# Tuning a nanobody against a Klebsiella DUF6950 protein

The target is a DUF6950 family protein from Klebsiella variicola.

Target sequence: MNNIYKIAEDVLSKPFIQGENDCNILALRVLDEVAGTEWVKVAKYKTLKAGYKQLKSLGYTYTIDIIKEYADEVTHTIDGDIWVDNEDNHTLALVMSDRLVRVNSEHDGFTLSHKNNKGTYYRIRK

Starting nanobody, numbered sequentially along the chain: DVQLQESGGGLVQAGGSLRLSCAASGSVSRLLLMGWWRQAPGKEREFVARINIIGFPSLADSVKGRFTISIDSAENTLALQMNRLKPEDTAVYYCFALRRRSYWGQGTQVTVSS

In silico complex, binder last:
Amino acid sequence: MNNIYKIAEDVLSKPFIQGENDCNILALRVLDEVAGTEWVKVAKYKTLKAGYKQLKSLGYTYTIDIIKEYADEVTHTIDGDIWVDNEDNHTLALVMSDRLVRVNSEHDGFTLSHKNNKGTYYRIRK
Amino acid sequence: DVQLQESGGGLVQAGGSLRLSCAASGSVSRLLLMGWWRQAPGKEREFVARINIIGFPSLADSVKGRFTISIDSAENTLALQMNRLKPEDTAVYYCFALRRRSYWGQGTQVTVSS
Repeated sequence: MNNIYKIAEDVLSKPFIQGENDCNILALRVLDEVAGTEWVKVAKYKTLKAGYKQLKSLGYTYTIDIIKEYADEVTHTIDGDIWVDNEDNHTLALVMSDRLVRVNSEHDGFTLSHKNNKGTYYRIRK
Repeated sequence: DVQLQESGGGLVQAGGSLRLSCAASGSVSRLLLMGWWRQAPGKEREFVARINIIGFPSLADSVKGRFTISIDSAENTLALQMNRLKPEDTAVYYCFALRRRSYWGQGTQVTVSS
């Protein structure tokens, strides 16, 4: 859990950059930390479109589909849980300090926002 | 480096079964997933099945209920059990492994006659 806090701080301190600091990279960093995987090292793309093509080439539709293989759906959240928007499964956030670390409205960085019931929460198994 | 060797392909009548195997060797620790892709004549290579490092399997919709993927982690051997085969399953089947990059086998031909 301490390393999840460091991931959140790092993401919040940097601009939004497709393929480097975007919501997919955020979610995969958390997955790698909790599950001991190296998914971030595979995610080599410079645009979101290229990232989606990479997902398809590996047999996935969304990044959350990777996360779900390692996770259980939860209703009571803890730090490190991953939120996905039910209406746009490309939109992901990290639960941290009872808030969501997610891309801001200007799409130039990340912000803390309130949790909501418009998405589903997943907890990665260790 | 990861080396992949497929086996088990061949000719079978529609409705029949085949079991493909893929032996993985080399730097096989910390593989993220292994799987099977296939390529029919004149078509792009397409996903068939994968299994991740913790044993979670996924299959393409076109083969769900007919194919089963499994891995023997002690032998680093991936298997694809193919039942109720159809002529449209005819393809070269490639073993696939992912670590930091993709590794592919040479492929094994599966031919399903009507």

The structures and binding effects described here all come from computation, and none has been measured.

1. What does Arg50Phe/Asn52Trp do to the nanobody's CDR2? Arg50 forms a salt bridge with target Glu69, hydrogen-bonds to the backbone of target Gly59, and both rests against and hydrogen-bonds to target Tyr60. The binder's Asn52 also hydrogen-bonds to Glu69. Result: a large predicted loss, so the starting design remains the running best. No reliable bound structure emerges. Losing the polar network is a likely cause, though the two mutations cannot be judged separately.

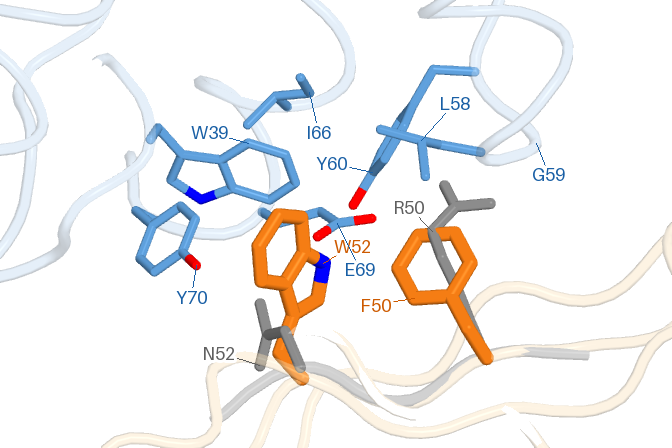
Arg50Phe/Asn52Trp laid onto the earlier pose, with old side chains in gray, new ones in orange, and target residues including Gly59, Tyr60 and Glu69 in blue. Here and below, any dashes link polar atoms that lie close in one sampled model; some don't hold up in repeat predictions, and the text doesn't count them.

2. How does Leu32Trp fare in CDR1? The leucine lies against target Thr37, Glu38, Trp39 and Val42. Result: the design comes out far behind in the prediction. Its position on the target is uncertain. Tryptophan keeps the hydrophobic character, but its rigid double ring may be too bulky for this patch.

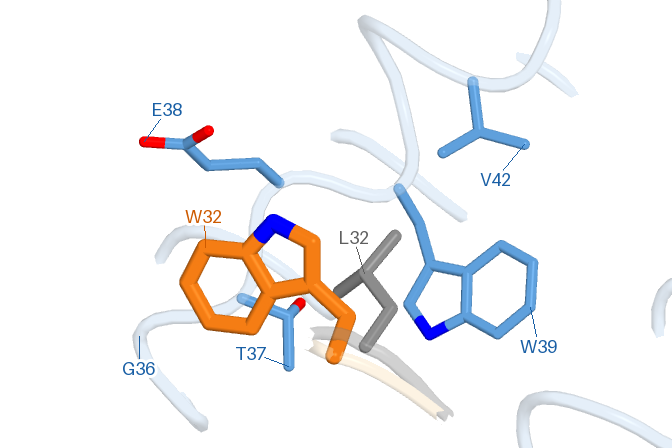
Leu32Trp beside target Thr37, Glu38, Trp39 and Val42.

3. What happens with Leu32Tyr/Arg50Gln? Leu32 covers the patch around target Trp39 and Val42, while Arg50 links target Gly59, Tyr60 and Glu69. Result: this is expected to be a much weaker binder. It has no dependable placement. Glutamine can hydrogen-bond but lacks arginine's charge and reach, and tyrosine is bulkier than leucine, so either could be responsible.

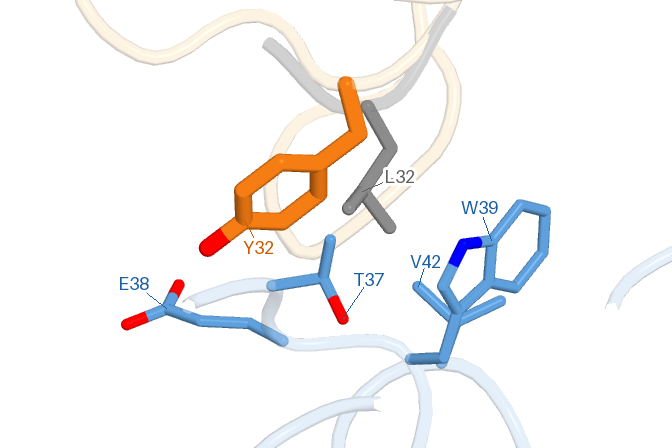
Leu32Tyr overlaid on the earlier pose, with target Thr37, Glu38, Trp39 and Val42.

4. What is the effect of Arg99His in CDR3? This arginine only grazes target Val42. Result: predicted binding is essentially unchanged, and the mutation is not kept. The histidine makes no consistent contact, which suggests that this arginine was contributing little.

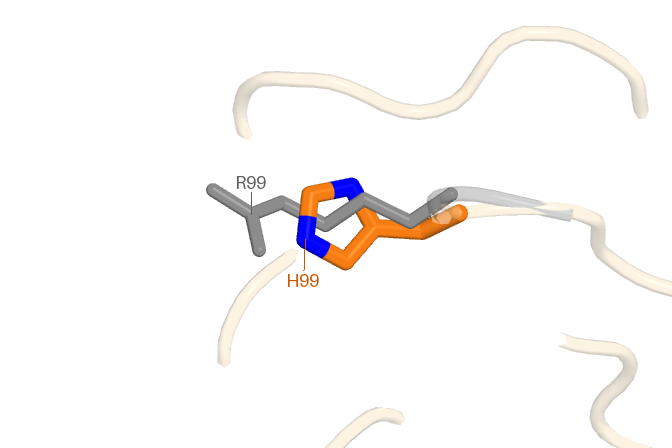
Arg99His, with no target residue near enough to show.

5. How does Arg50Gly/Phe56Leu compare? Both CDR2 residues meet target Glu69, Arg50 through its salt bridge and Phe56 by lying against it. Result: the pair is predicted to impair binding severely. No trustworthy complex is available to inspect. Glycine removes every side-chain interaction of Arg50 and leucine replaces a broad ring, which probably leaves Glu69 poorly engaged.

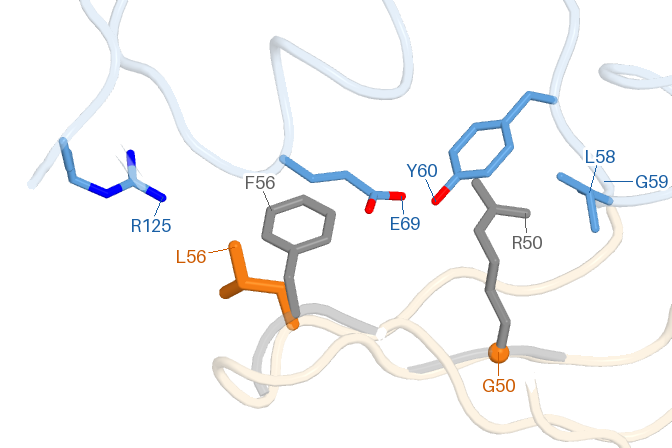
Arg50Gly/Phe56Leu placed on the earlier pose, near target Gly59, Tyr60 and Glu69.

6. What about Arg50Phe/Ile54Val? Arg50 bonds to target Gly59, Tyr60 and Glu69, and Ile54, also in CDR2, leans on target Tyr70. Result: a large predicted loss. The binding geometry is unresolved. Phenylalanine can supply neither the salt bridge nor the hydrogen bonds of arginine, although the shorter valine may share the blame.

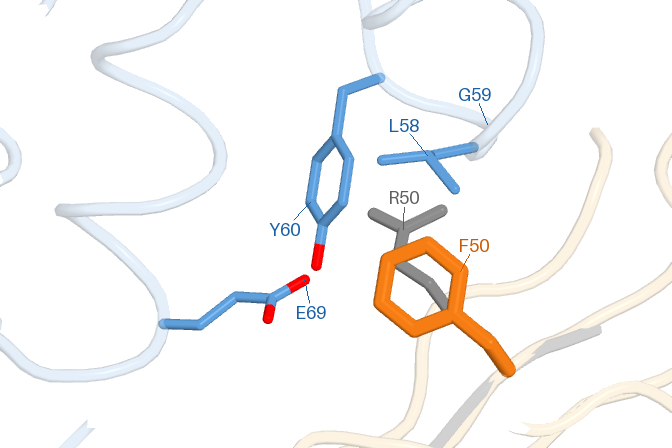
Arg50Phe superimposed on the earlier pose, with target Leu58, Gly59, Tyr60 and Glu69.

7. What does Leu31Phe change? This CDR1 leucine has no stable contact with the target. Result: the design comes out ahead in the prediction and becomes the running best. Phe31 makes no stable contact either. Elsewhere, binder Arg30 loses its salt bridge to target Glu38, binder Leu32 leaves target Thr37, and binder Arg100 stops resting on target Lys41. The contacts do not explain the gain, though the ring might alter how the loop sits.

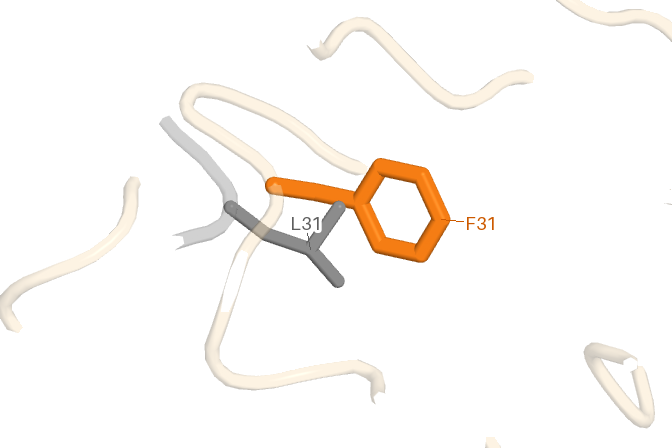
Leu31Phe, with no target residue within drawing range.

8. How does Leu32Asp affect the interface? In the running best, Leu32 touches target Glu38, Trp39 and Val42. Result: the mutation is predicted to impair binding sharply. The nanobody cannot be placed with confidence. Aspartate would put a negative charge beside Glu38 and against nonpolar side chains. Taken with the aromatic replacements, this suggests that the site prefers a medium-sized hydrophobic residue.

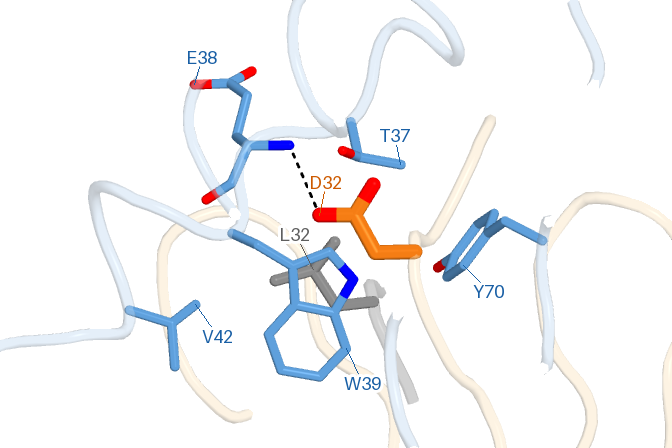
Leu32Asp among target Thr37, Glu38, Trp39, Val42 and Tyr70.

9. What comes of Ser58Glu in CDR2? The serine makes only glancing contact with target Glu69. Result: a predicted loss. The new glutamate finds no lasting partner on the target. Repulsion from Glu69 is a plausible reason, since like charges need not touch to oppose each other.

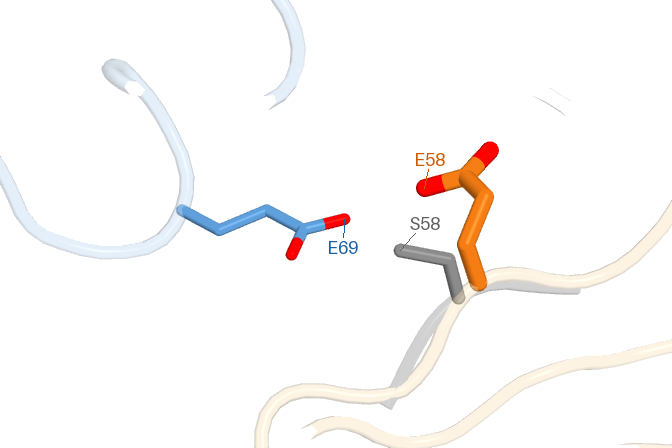
Ser58Glu near target Glu69.

10. How does Ile54Met perform? The isoleucine sits against Tyr70, on a target helix. Result: the design comes out behind in the prediction. Met54 still meets Tyr70, so the contacts alone give no explanation. A stiff, branched isoleucine may fit the ring better than a flexible methionine, which has more freedom to lose on binding.

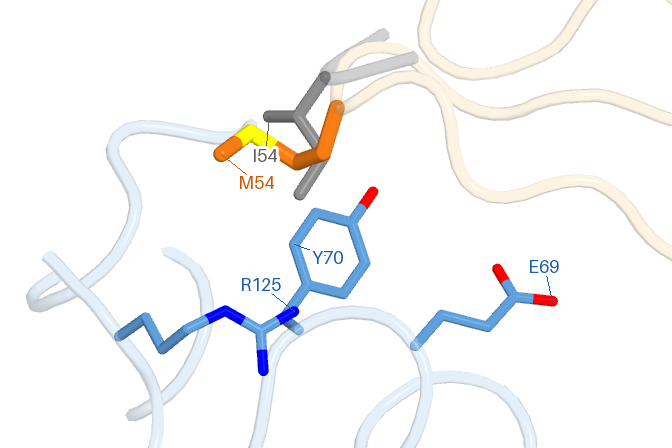
Ile54Met with target Glu69, Tyr70 and Arg125.

11. What does Ser102Leu do in CDR3? The serine has no regular contact with the target. Result: it is predicted to improve binding, and it joins Leu31Phe in the running best. Leu102 now presses against target Leu58. In the binder's framework, Trp37 shifts from Leu58 to target Ser57, and Phe96 loses its close contact with Leu58. The gain probably comes from pairing two hydrophobic side chains where serine was too small and polar to help.

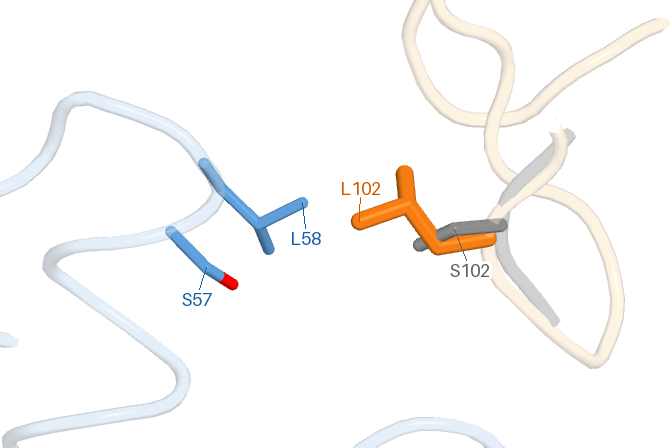
Ser102Leu alongside target Ser57 and Leu58.

12. What follows from Phe96Leu in the framework? Phe96 now only brushes target Leu58. Result: this is expected to be a weaker binder. Leu96 lightly touches target Ser57. Binder Trp37 returns to target Leu58 and binder Leu32 gains contact with target Glu38, but binder Leu33 loses contact with Leu58. The phenyl ring may therefore help position its neighbors, despite doing little directly.

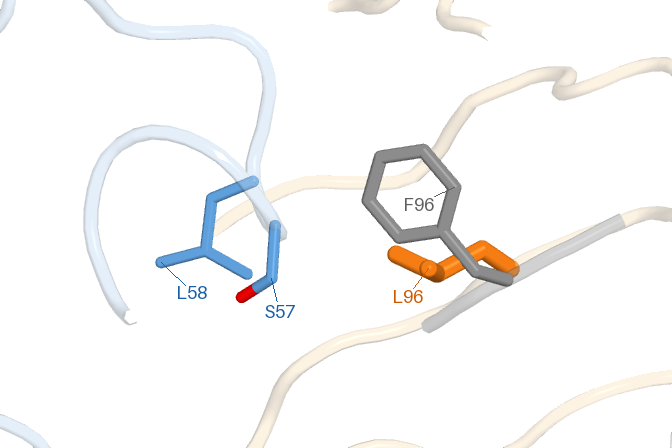
Phe96Leu near target Ser57 and Leu58.

13. How does Asn52Val fare? In the running best, Asn52 hydrogen-bonds to target Glu69 and rests on target Tyr70. Result: the design falls far behind in the prediction. Val52 touches both residues, but its side chain cannot make the hydrogen bond. Binder Arg50 gains a hydrogen bond to the backbone of target Leu58, while binder Leu33 loses contact with that residue. Nonpolar contact appears to be a poor substitute for a donor aimed at Glu69.

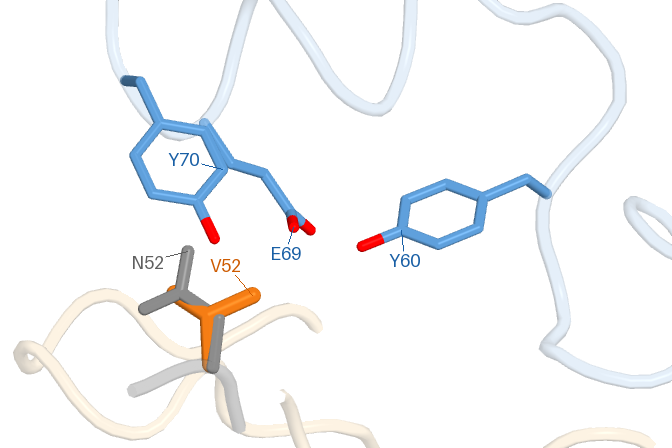
Asn52Val facing target Tyr60, Glu69 and Tyr70.

14. What happens with Arg50Tyr/Ile54Val? Arg50 still ties target Gly59 and Tyr60 to Glu69, and Ile54 contacts target Tyr70. Result: a large predicted loss. No convincing bound arrangement is found. Tyrosine offers a hydroxyl but no positive charge, a lack shared by every replacement of Arg50 so far. Each came with a second mutation, however, so the arginine's importance remains an inference.

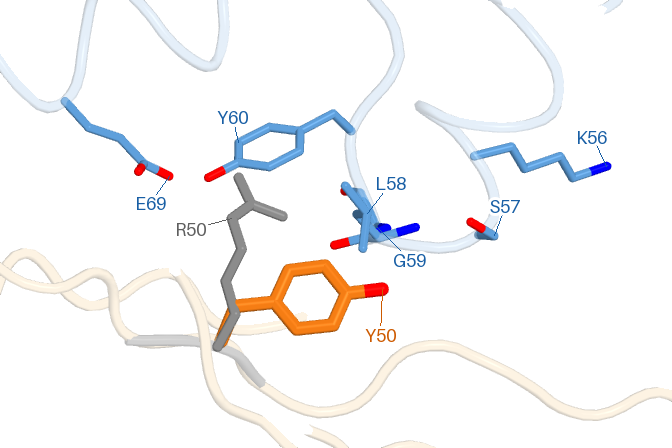
Arg50Tyr laid over the earlier pose, with target residues including Gly59, Tyr60 and Glu69.

15. What is the effect of Ser58Gly/Arg99Asp? Binder Ser58 just reaches target Glu69, and Arg99 skims target Val42. Result: a predicted gain, and both mutations enter the running best. Gly58 has no persistent contact and Asp99 still only skims Val42, so the contacts leave the gain unexplained. Glycine could ease the backbone geometry, or the charge reversal could suit nearby target lysines, but neither mutation can be credited alone.

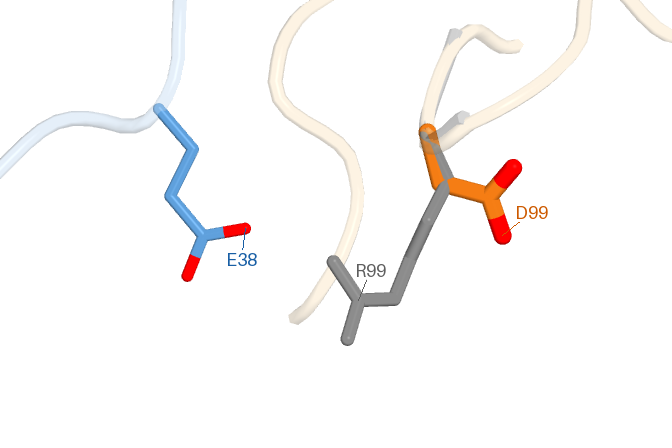
Arg99Asp with target Glu38.

16. How does Leu98Ile compare? This CDR3 leucine nestles among target Trp39, Val42 and Leu58. Result: the design is expected to be a much weaker binder. Ile98 keeps Val42 but loses Trp39 and Leu58. Isoleucine has the same atoms as leucine but branches nearer the backbone, which apparently stops it from spanning this hydrophobic patch.

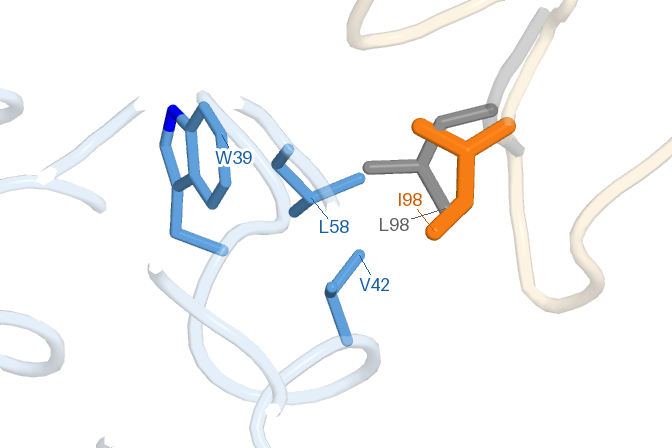
Leu98Ile with target Trp39, Val42 and Leu58.

17. What does Leu98Met do at the same site? The starting point is again a leucine touching target Trp39, Val42 and Leu58. Result: it is predicted to impair binding, though less than isoleucine. Met98 retains the same partners, which may explain the milder loss. Its flexible, unbranched chain probably fills the space less snugly than leucine.

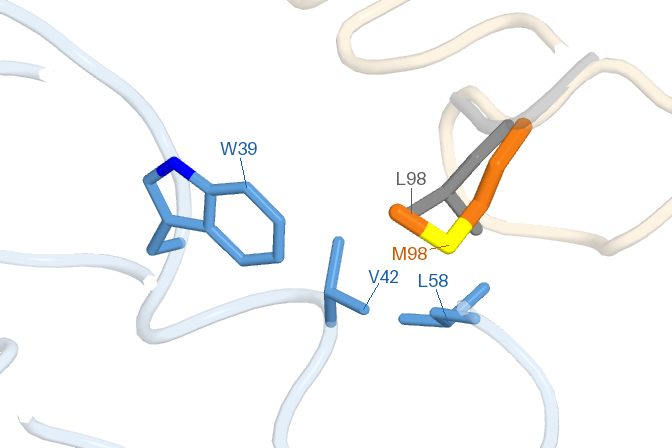
Leu98Met among target Trp39, Val42 and Leu58.

18. What about Phe56Leu on its own? The phenylalanine lies against target Glu69. Result: the design comes out far behind in the prediction. Leu56 still touches Glu69, so no lost partner accounts for a drop this large. A flat aromatic ring may cover the glutamate better. This mutation could thus have contributed to the loss in design 5 as well.

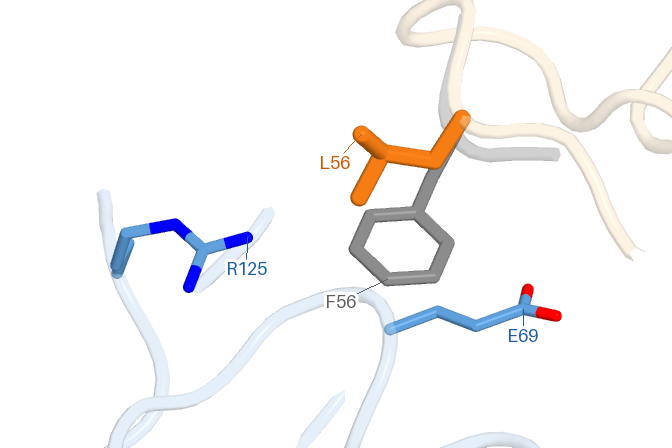
Phe56Leu beside target Glu69 and Arg125.

19. How does Asn52Tyr/Phe56Lys fare? Asn52 hydrogen-bonds to target Glu69 and touches target Tyr70, while Phe56 flanks Glu69. Result: a large predicted loss, leaving the running best unchanged. The complex is too uncertain to read contacts from. Lysine could in principle pair with Glu69, but losing the ring at 56, crowding position 52, or both may outweigh that attraction.

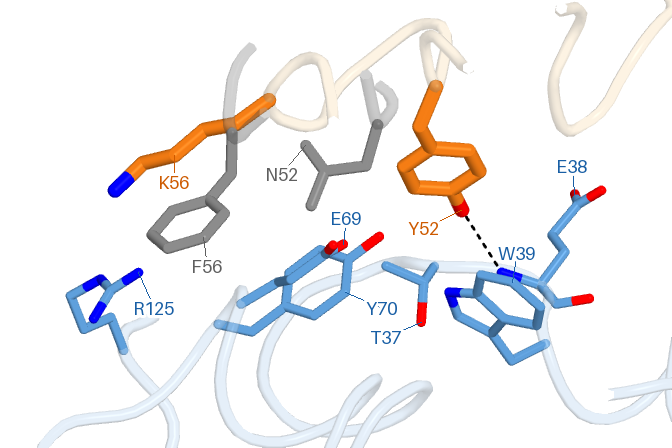
Asn52Tyr/Phe56Lys set onto the earlier pose, with target residues including Trp39, Glu69, Tyr70 and Arg125.

The best design overall is design 15, which carries Leu31Phe/Ser58Gly/Arg99Asp/Ser102Leu. It is expected to be a much stronger binder than the starting nanobody, and its interface is modelled with confidence.

Final sequence: DVQLQESGGGLVQAGGSLRLSCAASGSVSRFLLMGWWRQAPGKEREFVARINIIGFPGLADSVKGRFTISIDSAENTLALQMNRLKPEDTAVYYCFALDRRLYWGQGTQVTVSS

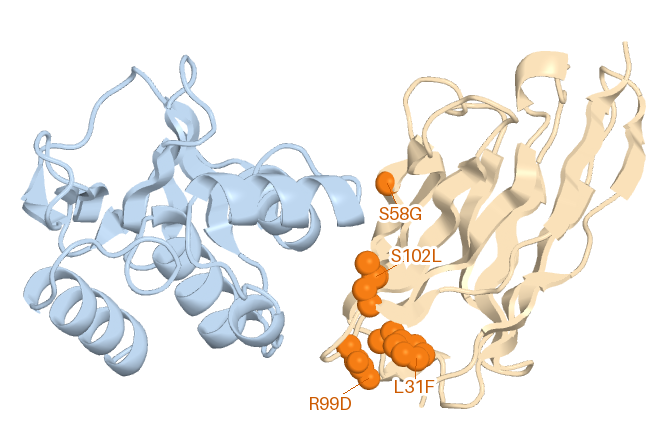
The final complex, with the target in pale blue, the binder in pale orange, and side chains that differ from the start as orange spheres.

The predictions favor a binder that combines a polar network with closely fitted hydrophobic side chains. In CDR2, that means a long, positive Arg50 linking target Gly59, Tyr60 and Glu69, and a compact hydrogen-bond donor, Asn52, directed at Glu69. An aromatic Phe56 lies against the same glutamate, and a branched Ile54 rests on target Tyr70.

The target's hydrophobic surface is best served by leucines. Binder Leu32 and Leu98 cover target Trp39 and Val42, while binder Leu33, Leu98 and Leu102 gather around target Leu58. In the framework, Trp37 and Phe47 meet target Ser57 and Gly59 respectively, though neither is varied here. The predictions also favor phenylalanine at binder positions 31 and 96, and Gly58 together with Asp99, despite little direct contact.

The changes to avoid, by these predictions, are bulky rings or a negative charge at binder position 32, glutamate at 58, and loss of the polar groups at 50 and 52. Even conservative swaps at 54, 56, 96 and 98 bring predicted losses, which suggests that this target is sensitive to side-chain shape as well as hydrophobicity.